Designing a nanobody against a Runella SnRNP-like protein

The nanobody covers a patch of a small nuclear ribonucleoprotein (SnRNP)-like protein from Runella where nonpolar side chains in and around short helices lie beside strands and loops rich in charged residues. All structures and binding outcomes here are computed, and none has been measured.

Target sequence: MSKRLVKISLNDLPAHANELIGKTVNVVLKSNQTFYGQCERIENAFFVLRDFRKHAHQLAFTQIESVIYDKSATF

Starting nanobody sequence: QVQLVESGGGLVQAGGSLRLSCAASGFTIDDYVTAWYRQAPGKEREWVAAINILTGTTRYADSVKGRFTISRDNAKNTVYLQMNSLKPEDTAVYYCNVLYVGSSGKMYSYWGQGTQVTVSA

Predicted structure:
């Protein structure tokens, strides 16, 4: 696993939205809870992440601190 | 006003092919992503493929890699999903979605009405 991580703050998320669909990411909430899975879709007010147990998580932008992914991952 | 119209669905035997179209109108933004999603009866909507309209970069769900190809014709504001080697488990309503960022930095997501694909054994 590569150690080169890209961290996208909530404020920067719109600039990266076009590249995130289908990418495996960590979503860190302001509560410090972290979700790991595939960015399935981005809606007007929330991010949908599909974890590897196939559960969908609707994560409101207001709850998100950052989105993190490994630049060298092939997902 | 933004409108997305899917077409090209139908009934096809396993192993066959279909090409879906998503024609977009009502906006002039050239930097956006179009994605296909599908929803089978009793299941949650799942992502299938995406294309960045500006760069042409594509991504695919693992279940469709090697069988489906997403492409664009920017002159017609249309995105295509070529579906080959179709299987009964590909049976679903297929939706296209457009995601773009407005001048305020706000993200906008629009959905089509969907087109039915049915793959018989």
């Amino acid at each position: 696993m590569s150690k080169r991580l890209v961290k996208i703050s909530l404020n920067d998320l719109p600039a990266h939205a076009n590249e995130l669909i289908g990418k495996t990411v960590n979503v860190v909430l302001k509560s410090n809870q972290t979700f790991y899975g595939q960015c399935e879709r981005i809606e007007n007010a929330f991010f949908v992440l599909r974890d590897f147990r196939k559960h969908a998580h609707q994560l409101a932008f207001t709850q998100i601190e950052s989105v993190i992914y490994d630049k060298s991952a092939t997902f | 006003q933004v409108q997305l119209v899917e077409s090209g669905g139908g009934l096809v035997q396993a192993g066959g092919s279909l090409r879906l179209s998503c024609a977009a109108s009502g906006f002039t933004i050239d930097d956006y992503v179009t994605a296909w999603y599908r929803q089978a009866p009793g299941k949650e909507r799942e992502w299938v493929a995406a294309i960045n309209i500006l760069t042409g970069t594509t991504r695919y769900a693992d279940s469709v890699k090697g069988r489906f190809t997403i492409s664009r014709d920017n002159a017609k504001n249309t995105v295509y999903l070529q579906m080959n080697s179709l299987k009964p488990e590909d049976t679903a309503v297929y939706y296209c979605n457009v995601l773009y960022v407005g001048s305020s930095g706000k993200m906008y997501s629009y959905w089509g009405q969907g087109t039915q694909v049915t793959v018989s054994a």

Residues are numbered sequentially along each chain, without an antibody numbering scheme. The binder's CDR1 loop meets target Asn18, CDR2 lies over the stretch from Glu19 to Lys23, and CDR3 reaches from Pro14 to Asn44. The binder's framework also takes part, mainly along the target's Gln38 to Glu43 and at Arg50.

Every mutation is in the binder. Each mutant is made from and compared with the baseline, the best design so far, which is initially the starting nanobody.

Is R59V+M107L an upgrade over the baseline for binding?

Prediction: No, it's a large downgrade. In the baseline, CDR2's Arg59 hydrogen-bonds to the backbone of target Glu19 and rests against Gly22 and Lys23, while CDR3's Met107 nestles among target Pro14, Ala17, Ile42 and Phe61. Valine cannot make that side-chain bond, and branched leucine may fit less well than flexible methionine. The mutant has no reliable modelled position, so these reasons are inferences.

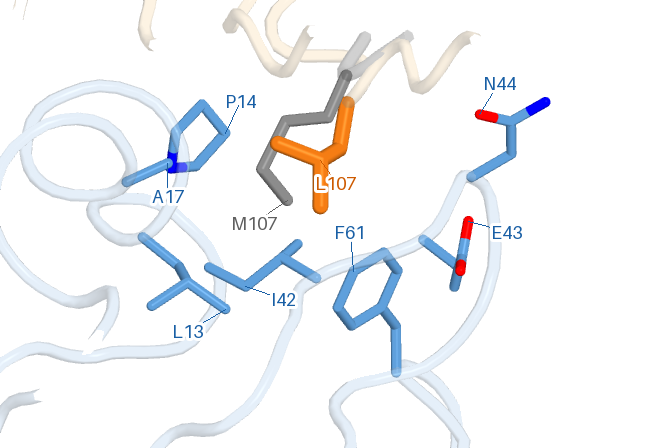
M107L laid onto the baseline pose, with the old side chain gray, the new one orange, and target residues including Pro14, Ala17, Ile42 and Phe61 blue. The close-ups each come from a single predicted structure, whose polar contacts are dashed; the description keeps to bonds found in a majority of the models.

I'm planning to introduce Y108E+S109R. What happens to binding?

Prediction: Binding decreases sharply. In CDR3, Tyr108 only grazes target Asn44, but Ser109 hydrogen-bonds to target Glu43 and, through its backbone, to Asn44. Arginine might seem a natural partner for Glu43, yet no dependable complex emerges. It may be too long for serine's place, though Glu108 could also be responsible.

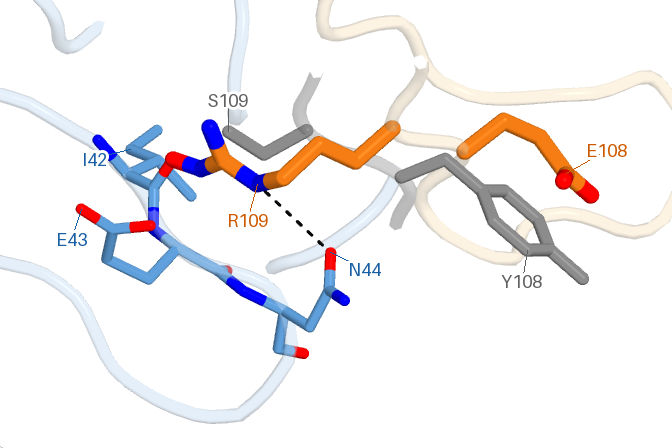
Y108E+S109R beside target Ile42, Glu43 and Asn44.

What does R59T+V101K do to the interaction with the target?

Prediction: It loosens the interaction. Thr59 gives up arginine's contacts with target Glu19, Gly22 and Lys23 and merely brushes Ile21. In CDR3, Lys101 keeps valine's contact with target Pro14 and adds Ala15, but the binder's Met107 loses hold of target Ile42 and Phe61. The losses appear to outweigh the gain.

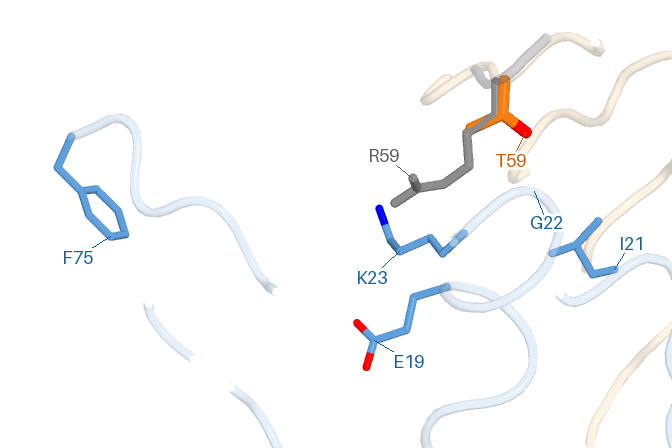
R59T near target Glu19, Ile21, Gly22 and Lys23.

Would swapping the baseline for R59L+S109D improve our hit against the target?

Prediction: No, it's a major setback, and the binder's placement becomes uncertain. Leu59 removes the like-charge pairing with target Lys23, but also the hydrogen bond to the Glu19 backbone. Asp109 puts a negative charge where serine bonded to target Glu43, which probably causes repulsion.

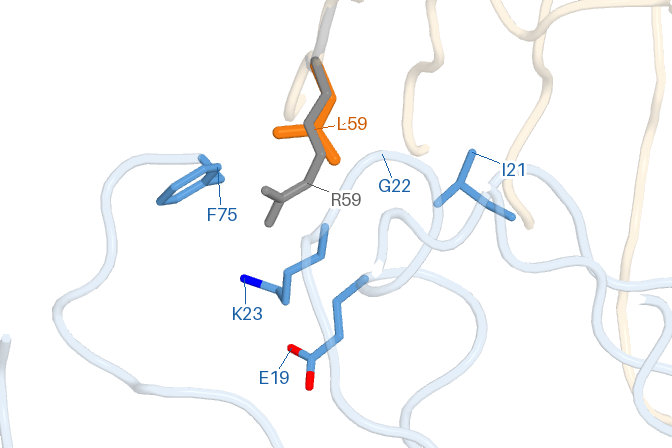
R59L laid onto the baseline pose near target Glu19, Gly22 and Lys23.

Is A50G+R59I an improvement over the baseline for binding the target?

Prediction: No, it's a long step backward, with no convincing bound arrangement. Glycine removes the methyl group that CDR2's Ala50 sets against target Ile21, and isoleucine cannot donate arginine's hydrogen bond to target Glu19. Together they probably leave this stretch poorly held.

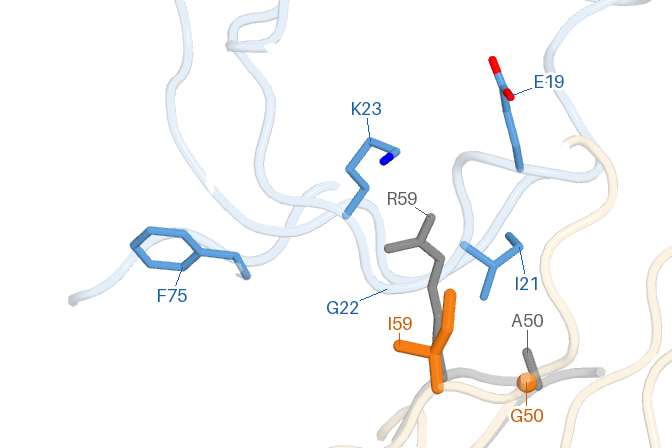
A50G+R59I laid onto the baseline pose near target Glu19, Ile21, Gly22 and Lys23.

What is the expected binding outcome of L99Y+Y108K?

Prediction: Probably much diminished binding. CDR3's Leu99 sits against target Ala17 and Ile42, a nonpolar spot where tyrosine's hydroxyl might lack a partner. Lys108 replaces a residue that hardly reaches target Asn44. Without a trustworthy structure, their effects cannot be separated.

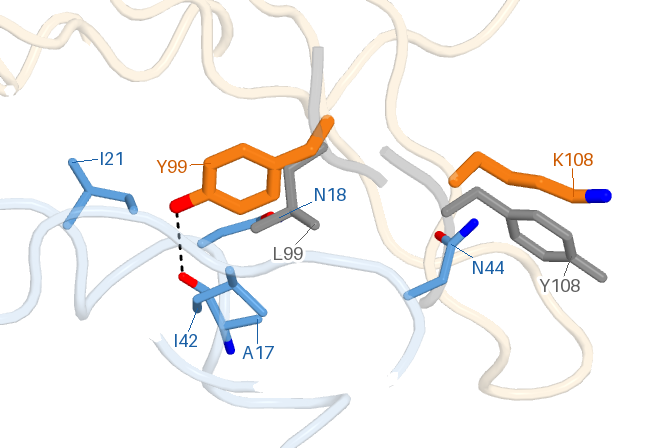
L99Y+Y108K with target Ala17, Ile21, Ile42 and Asn44.

Does N52H+L99W upgrade the baseline's binding?

Prediction: No, it's a steep downgrade, and the model settles on no clear pose. CDR2's Asn52 only skims target Asn18, so histidine has little contact to lose, though it adds bulk. Tryptophan's double ring may be too large for leucine's space against target Ala17 and Ile42.

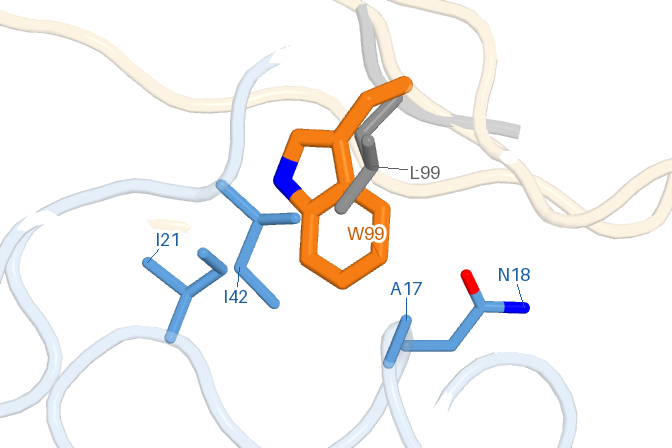
L99W laid onto the baseline pose near target Ala17, Asn18, Ile21 and Ile42.

Suppose I introduce L99E+S109Q. What happens to binding?

Prediction: Binding drops substantially. Glu99 brings a charge to the nonpolar contact with target Ala17 and Ile42, where shedding water would be costly. Gln109 can still form hydrogen bonds, but may overshoot serine's close fit with target Glu43. No credible complex is available to check either idea.

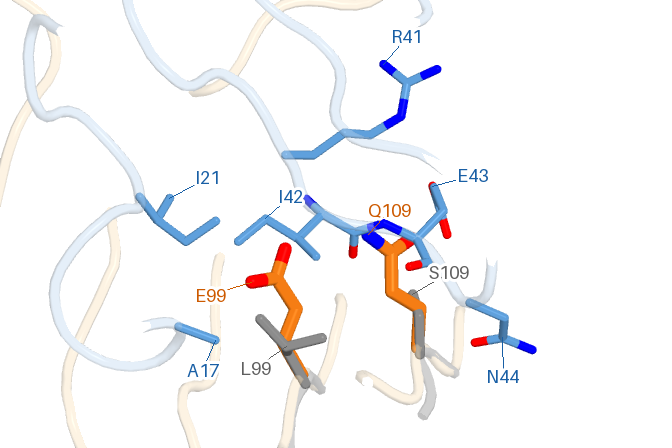
L99E+S109Q laid onto the baseline pose near target Ala17, Ile42, Glu43 and Asn44.

How does K106L+M107A affect the interaction with the target?

Prediction: It loosens the interaction greatly, leaving the pose unresolved. CDR3's Lys106 has no lasting target contact, whereas Met107 touches target Pro14, Ala17, Ile42 and Phe61. Alanine is too short to span those residues, making it the likelier cause.

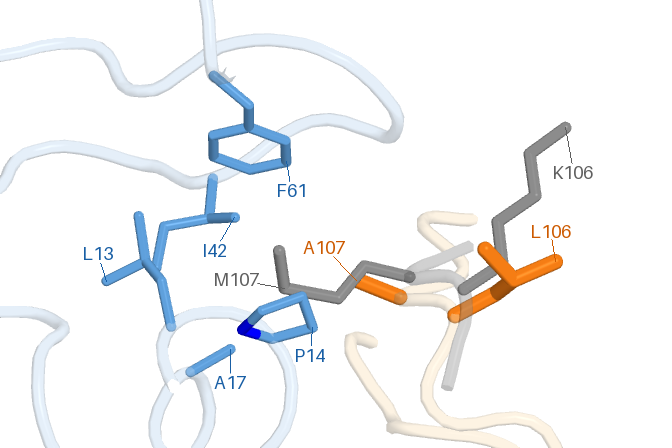
K106L+M107A with target Pro14, Ala17, Ile42 and Phe61.

Would replacing the baseline with D31L+G105S improve our hit?

Prediction: No, it's a setback, and the binding geometry is in doubt. CDR1's Asp31 hydrogen-bonds to target Asn18, which a leucine side chain cannot do. Gly105 is only just in reach of target Pro14, but serine there could restrict the shape of CDR3.

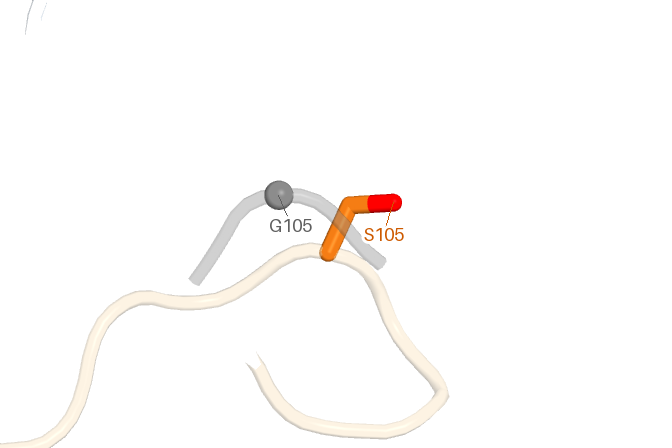
G105S, with no target residue close enough to be drawn.

Does N52T+R59Q improve on the baseline for binding the target?

Prediction: No, it's a big step backward, with no well-defined complex. Thr52 alters a marginal contact with target Asn18. Gln59 remains a hydrogen-bond donor but is shorter than arginine and uncharged, so polarity alone may not suffice to hold the backbone of target Glu19.

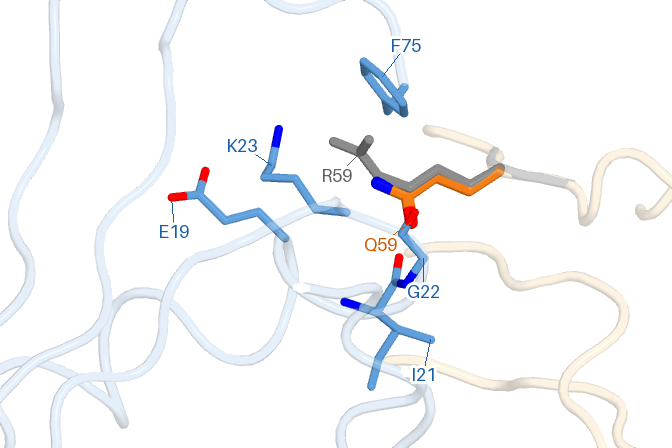
R59Q laid onto the baseline pose near target Glu19, Gly22 and Lys23.

What binding outcome is expected from L99V+S109N?

Prediction: Probably far weaker binding. Both changes look mild, yet the binder can no longer be placed with confidence. Valine may fall short of leucine's contacts with target Ala17 and Ile42, and asparagine may not reproduce serine's bond to target Glu43.

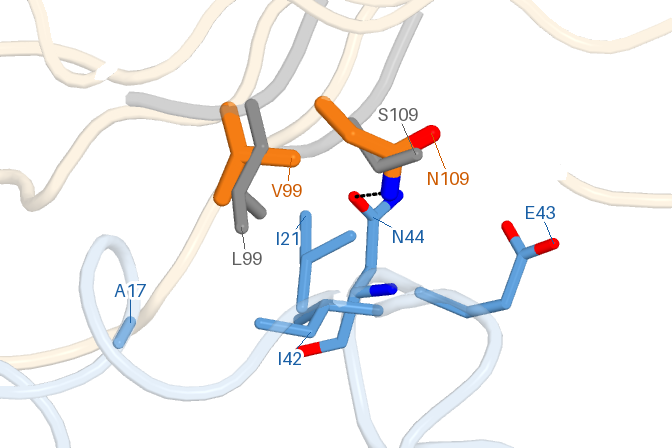
L99V+S109N with target Ala17, Ile42, Glu43 and Asn44.

Is G102E+Y108R an upgrade on the baseline for binding?

Prediction: Yes, it's an upgrade. In CDR3, Glu102 makes no persistent target contact, just as glycine made none, and Arg108 grazes target Asn44 as tyrosine did. The contacts do not explain the gain, and neither mutation can be credited alone. Both carry forward into the new baseline.

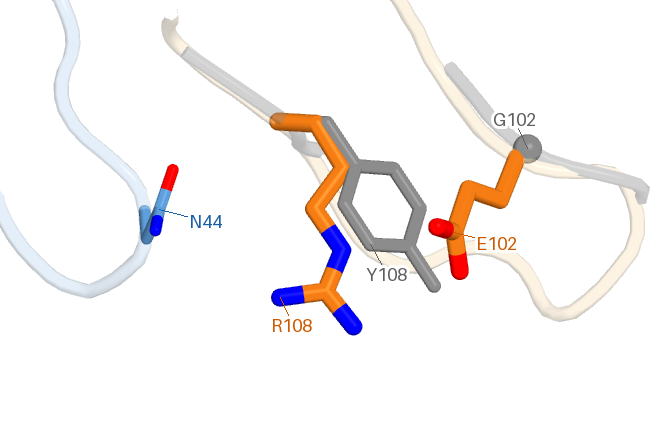
G102E+Y108R with target Asn44.

If I introduce R59W+M107I, what happens to binding?

Prediction: Binding decreases markedly, and no pose is convincing. Met107 in this baseline lies against target Leu13, Pro14, Ile42 and Phe61, and isoleucine, branched close to the backbone, may not follow the same path. Trp59 offers a broad ring, but probably cannot mimic arginine's bond to target Glu19.

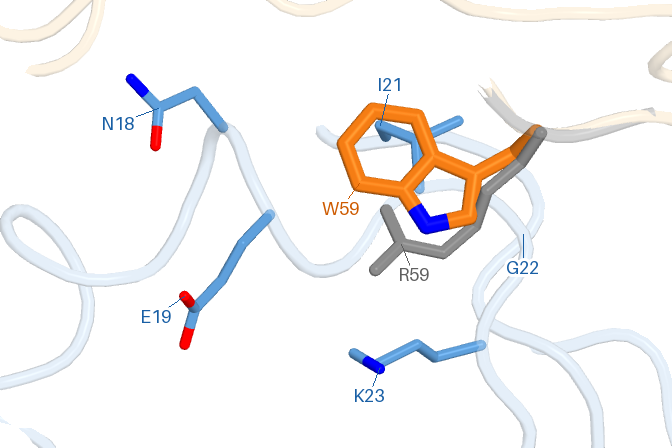
R59W laid onto the baseline pose near target Glu19, Ile21, Gly22 and Lys23.

What does Y32R+V33P do to the interaction?

Prediction: It loosens the interaction severely, and the modelled placement is unreliable. In CDR1, Tyr32 brushes target Asn18 and Val33 presses against it. Proline constrains the backbone and arginine replaces a ring with a charge, so either might distort the loop that holds Asn18.

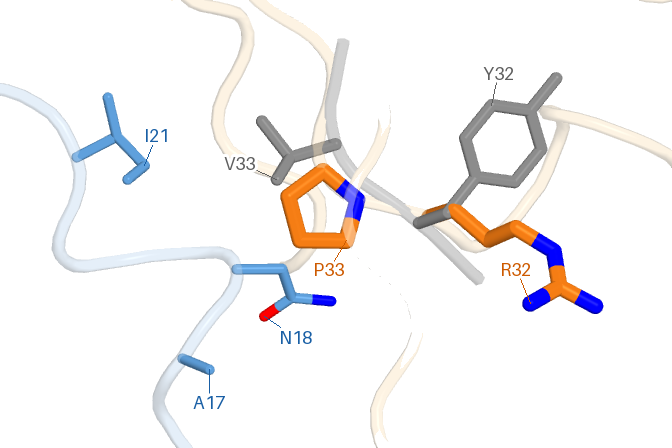
Y32R+V33P laid onto the baseline pose near target Ala17, Asn18 and Ile21.

Would trading the baseline for A50V+L99F improve our hit?

Prediction: Yes, it's an improvement. Val50 keeps alanine's contact with target Ile21. Phe99 retains target Ala17 and Ile42 but drops the Ile21 contact that leucine has in this baseline, and the binder's Met107 also parts from target Ile42. With no new partners gained, the benefit may come from larger nonpolar side chains filling the space better. Both mutations join the baseline, their separate contributions unknown.

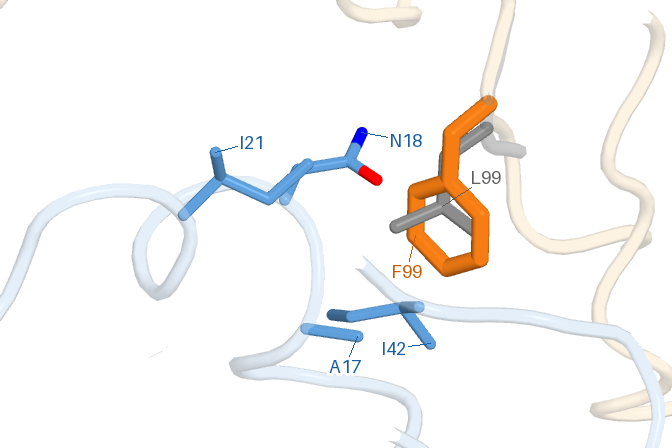
L99F with target Ala17, Asn18, Ile21 and Ile42.

Is V50A+F99E an improvement over the baseline for binding?

Prediction: No, it's a large step backward, with no dependable pose. Ala50 offers target Ile21 less surface, and Glu99 puts a charge where the ring met target Ala17 and Ile42. Earlier baselines accommodate Ala50, so glutamate is the likelier reason the pose is lost.

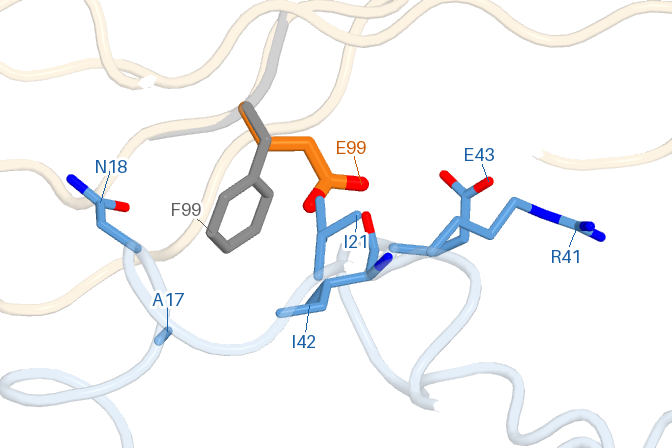
F99E laid onto the baseline pose near target Ala17, Ile21 and Ile42.

What is the expected effect of N52E+F99L on binding?

Prediction: Probably greatly diminished binding. Glu52 lies against target Asn18 and Glu19, where asparagine scarcely reached Asn18, and Leu99 keeps target Ile42 but loses Ala17. The binder's Ile53 gains packing and a backbone hydrogen bond with target Asn18, and Met107 regains target Ile42. However, Asp31 loses its hydrogen bonds to target Asn18, and Arg59 leaves target Gly22. The new contacts seem a poor exchange, perhaps worsened by placing one glutamate beside another.

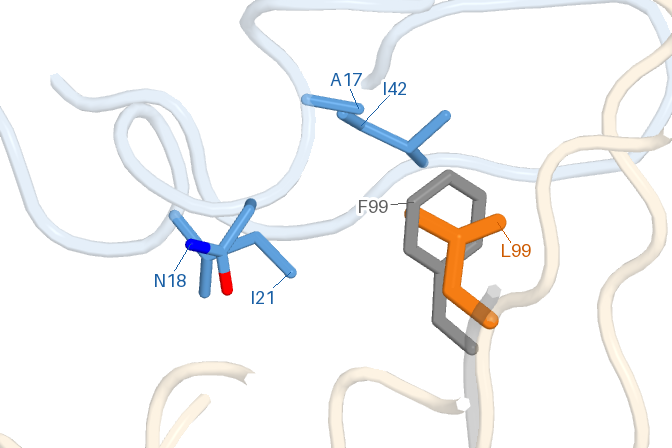
F99L with target Ala17, Asn18, Ile21 and Ile42.

Is D31N+V101A an upgrade over the baseline for binding?

Prediction: No, it's a downgrade. Asp31 hydrogen-bonds to target Asn18 through both side chain and backbone, while Asn31, despite its similar shape, keeps no stable contact. Ala101 still touches target Pro14, with a smaller side chain than valine. The lost bonds are the more visible explanation, though both mutations may contribute.

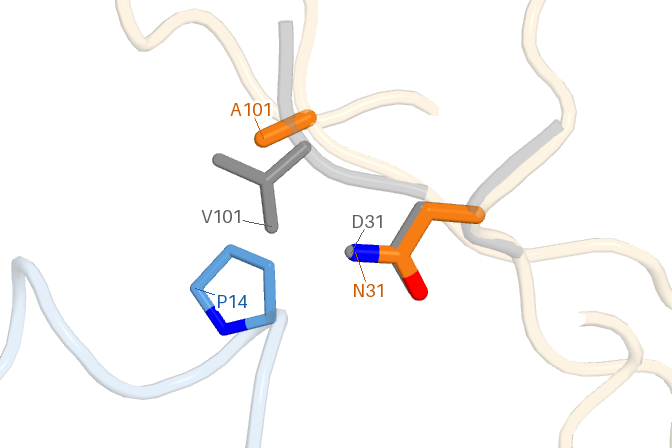
D31N+V101A with target Pro14, the baseline binder laid onto the mutant's pose.

The best design overall carries A50V+L99F+G102E+Y108R. It is predicted to bind far better than the starting nanobody, with moderate confidence in the modelled interface.

Final nanobody sequence: QVQLVESGGGLVQAGGSLRLSCAASGFTIDDYVTAWYRQAPGKEREWVAVINILTGTTRYADSVKGRFTISRDNAKNTVYLQMNSLKPEDTAVYYCNVFYVESSGKMRSYWGQGTQVTVSA

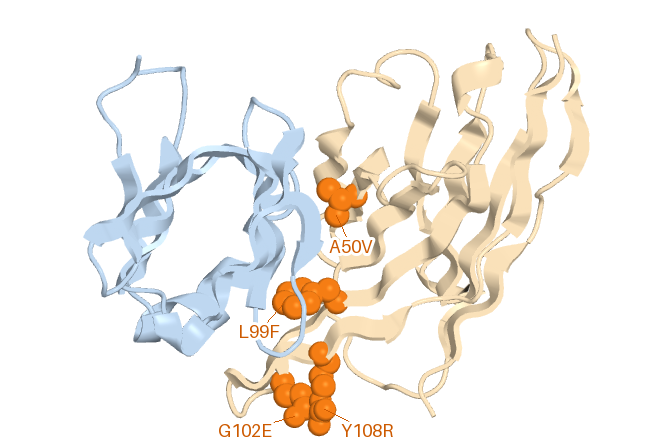
The whole final complex, with the target pale blue, the binder pale orange, and side chains that differ from the start as orange spheres.

What does this target want from a binder? The predictions favor well-fitted nonpolar side chains on its nonpolar patch: Val50 on target Ile21, Phe99 on target Ala17 and Ile42, Val101 on target Pro14, and flexible Met107 on target Leu13, Pro14 and Phe61. They also favor the pair Glu102 and Arg108, for reasons the contacts do not reveal.

Around that patch, they favor keeping the polar partners. Asp31, with Val33 alongside, holds target Asn18, and small Ser109 bonds to target Glu43. Long Arg59 reaches the backbone of target Glu19 and Ile21, and every mutant replacing it fares worse, despite its like charge with target Lys23. The framework contacts remain throughout the improvements and are never tested by mutation: Tyr37 on target Glu40 and Arg41, Trp47 on target Ile21, Gly22 and Gln38, Trp111 on target Arg41 and Glu43, and Glu44 and Arg45 on target Arg50.

Because mutations come in pairs, the cautions for single positions are inferences. The predictions argue against charge, polar rings or a much smaller side chain at binder position 99, shortening or branching Met107, enlarging Ser109, and giving up the hydrogen bonds of Asp31 or Arg59.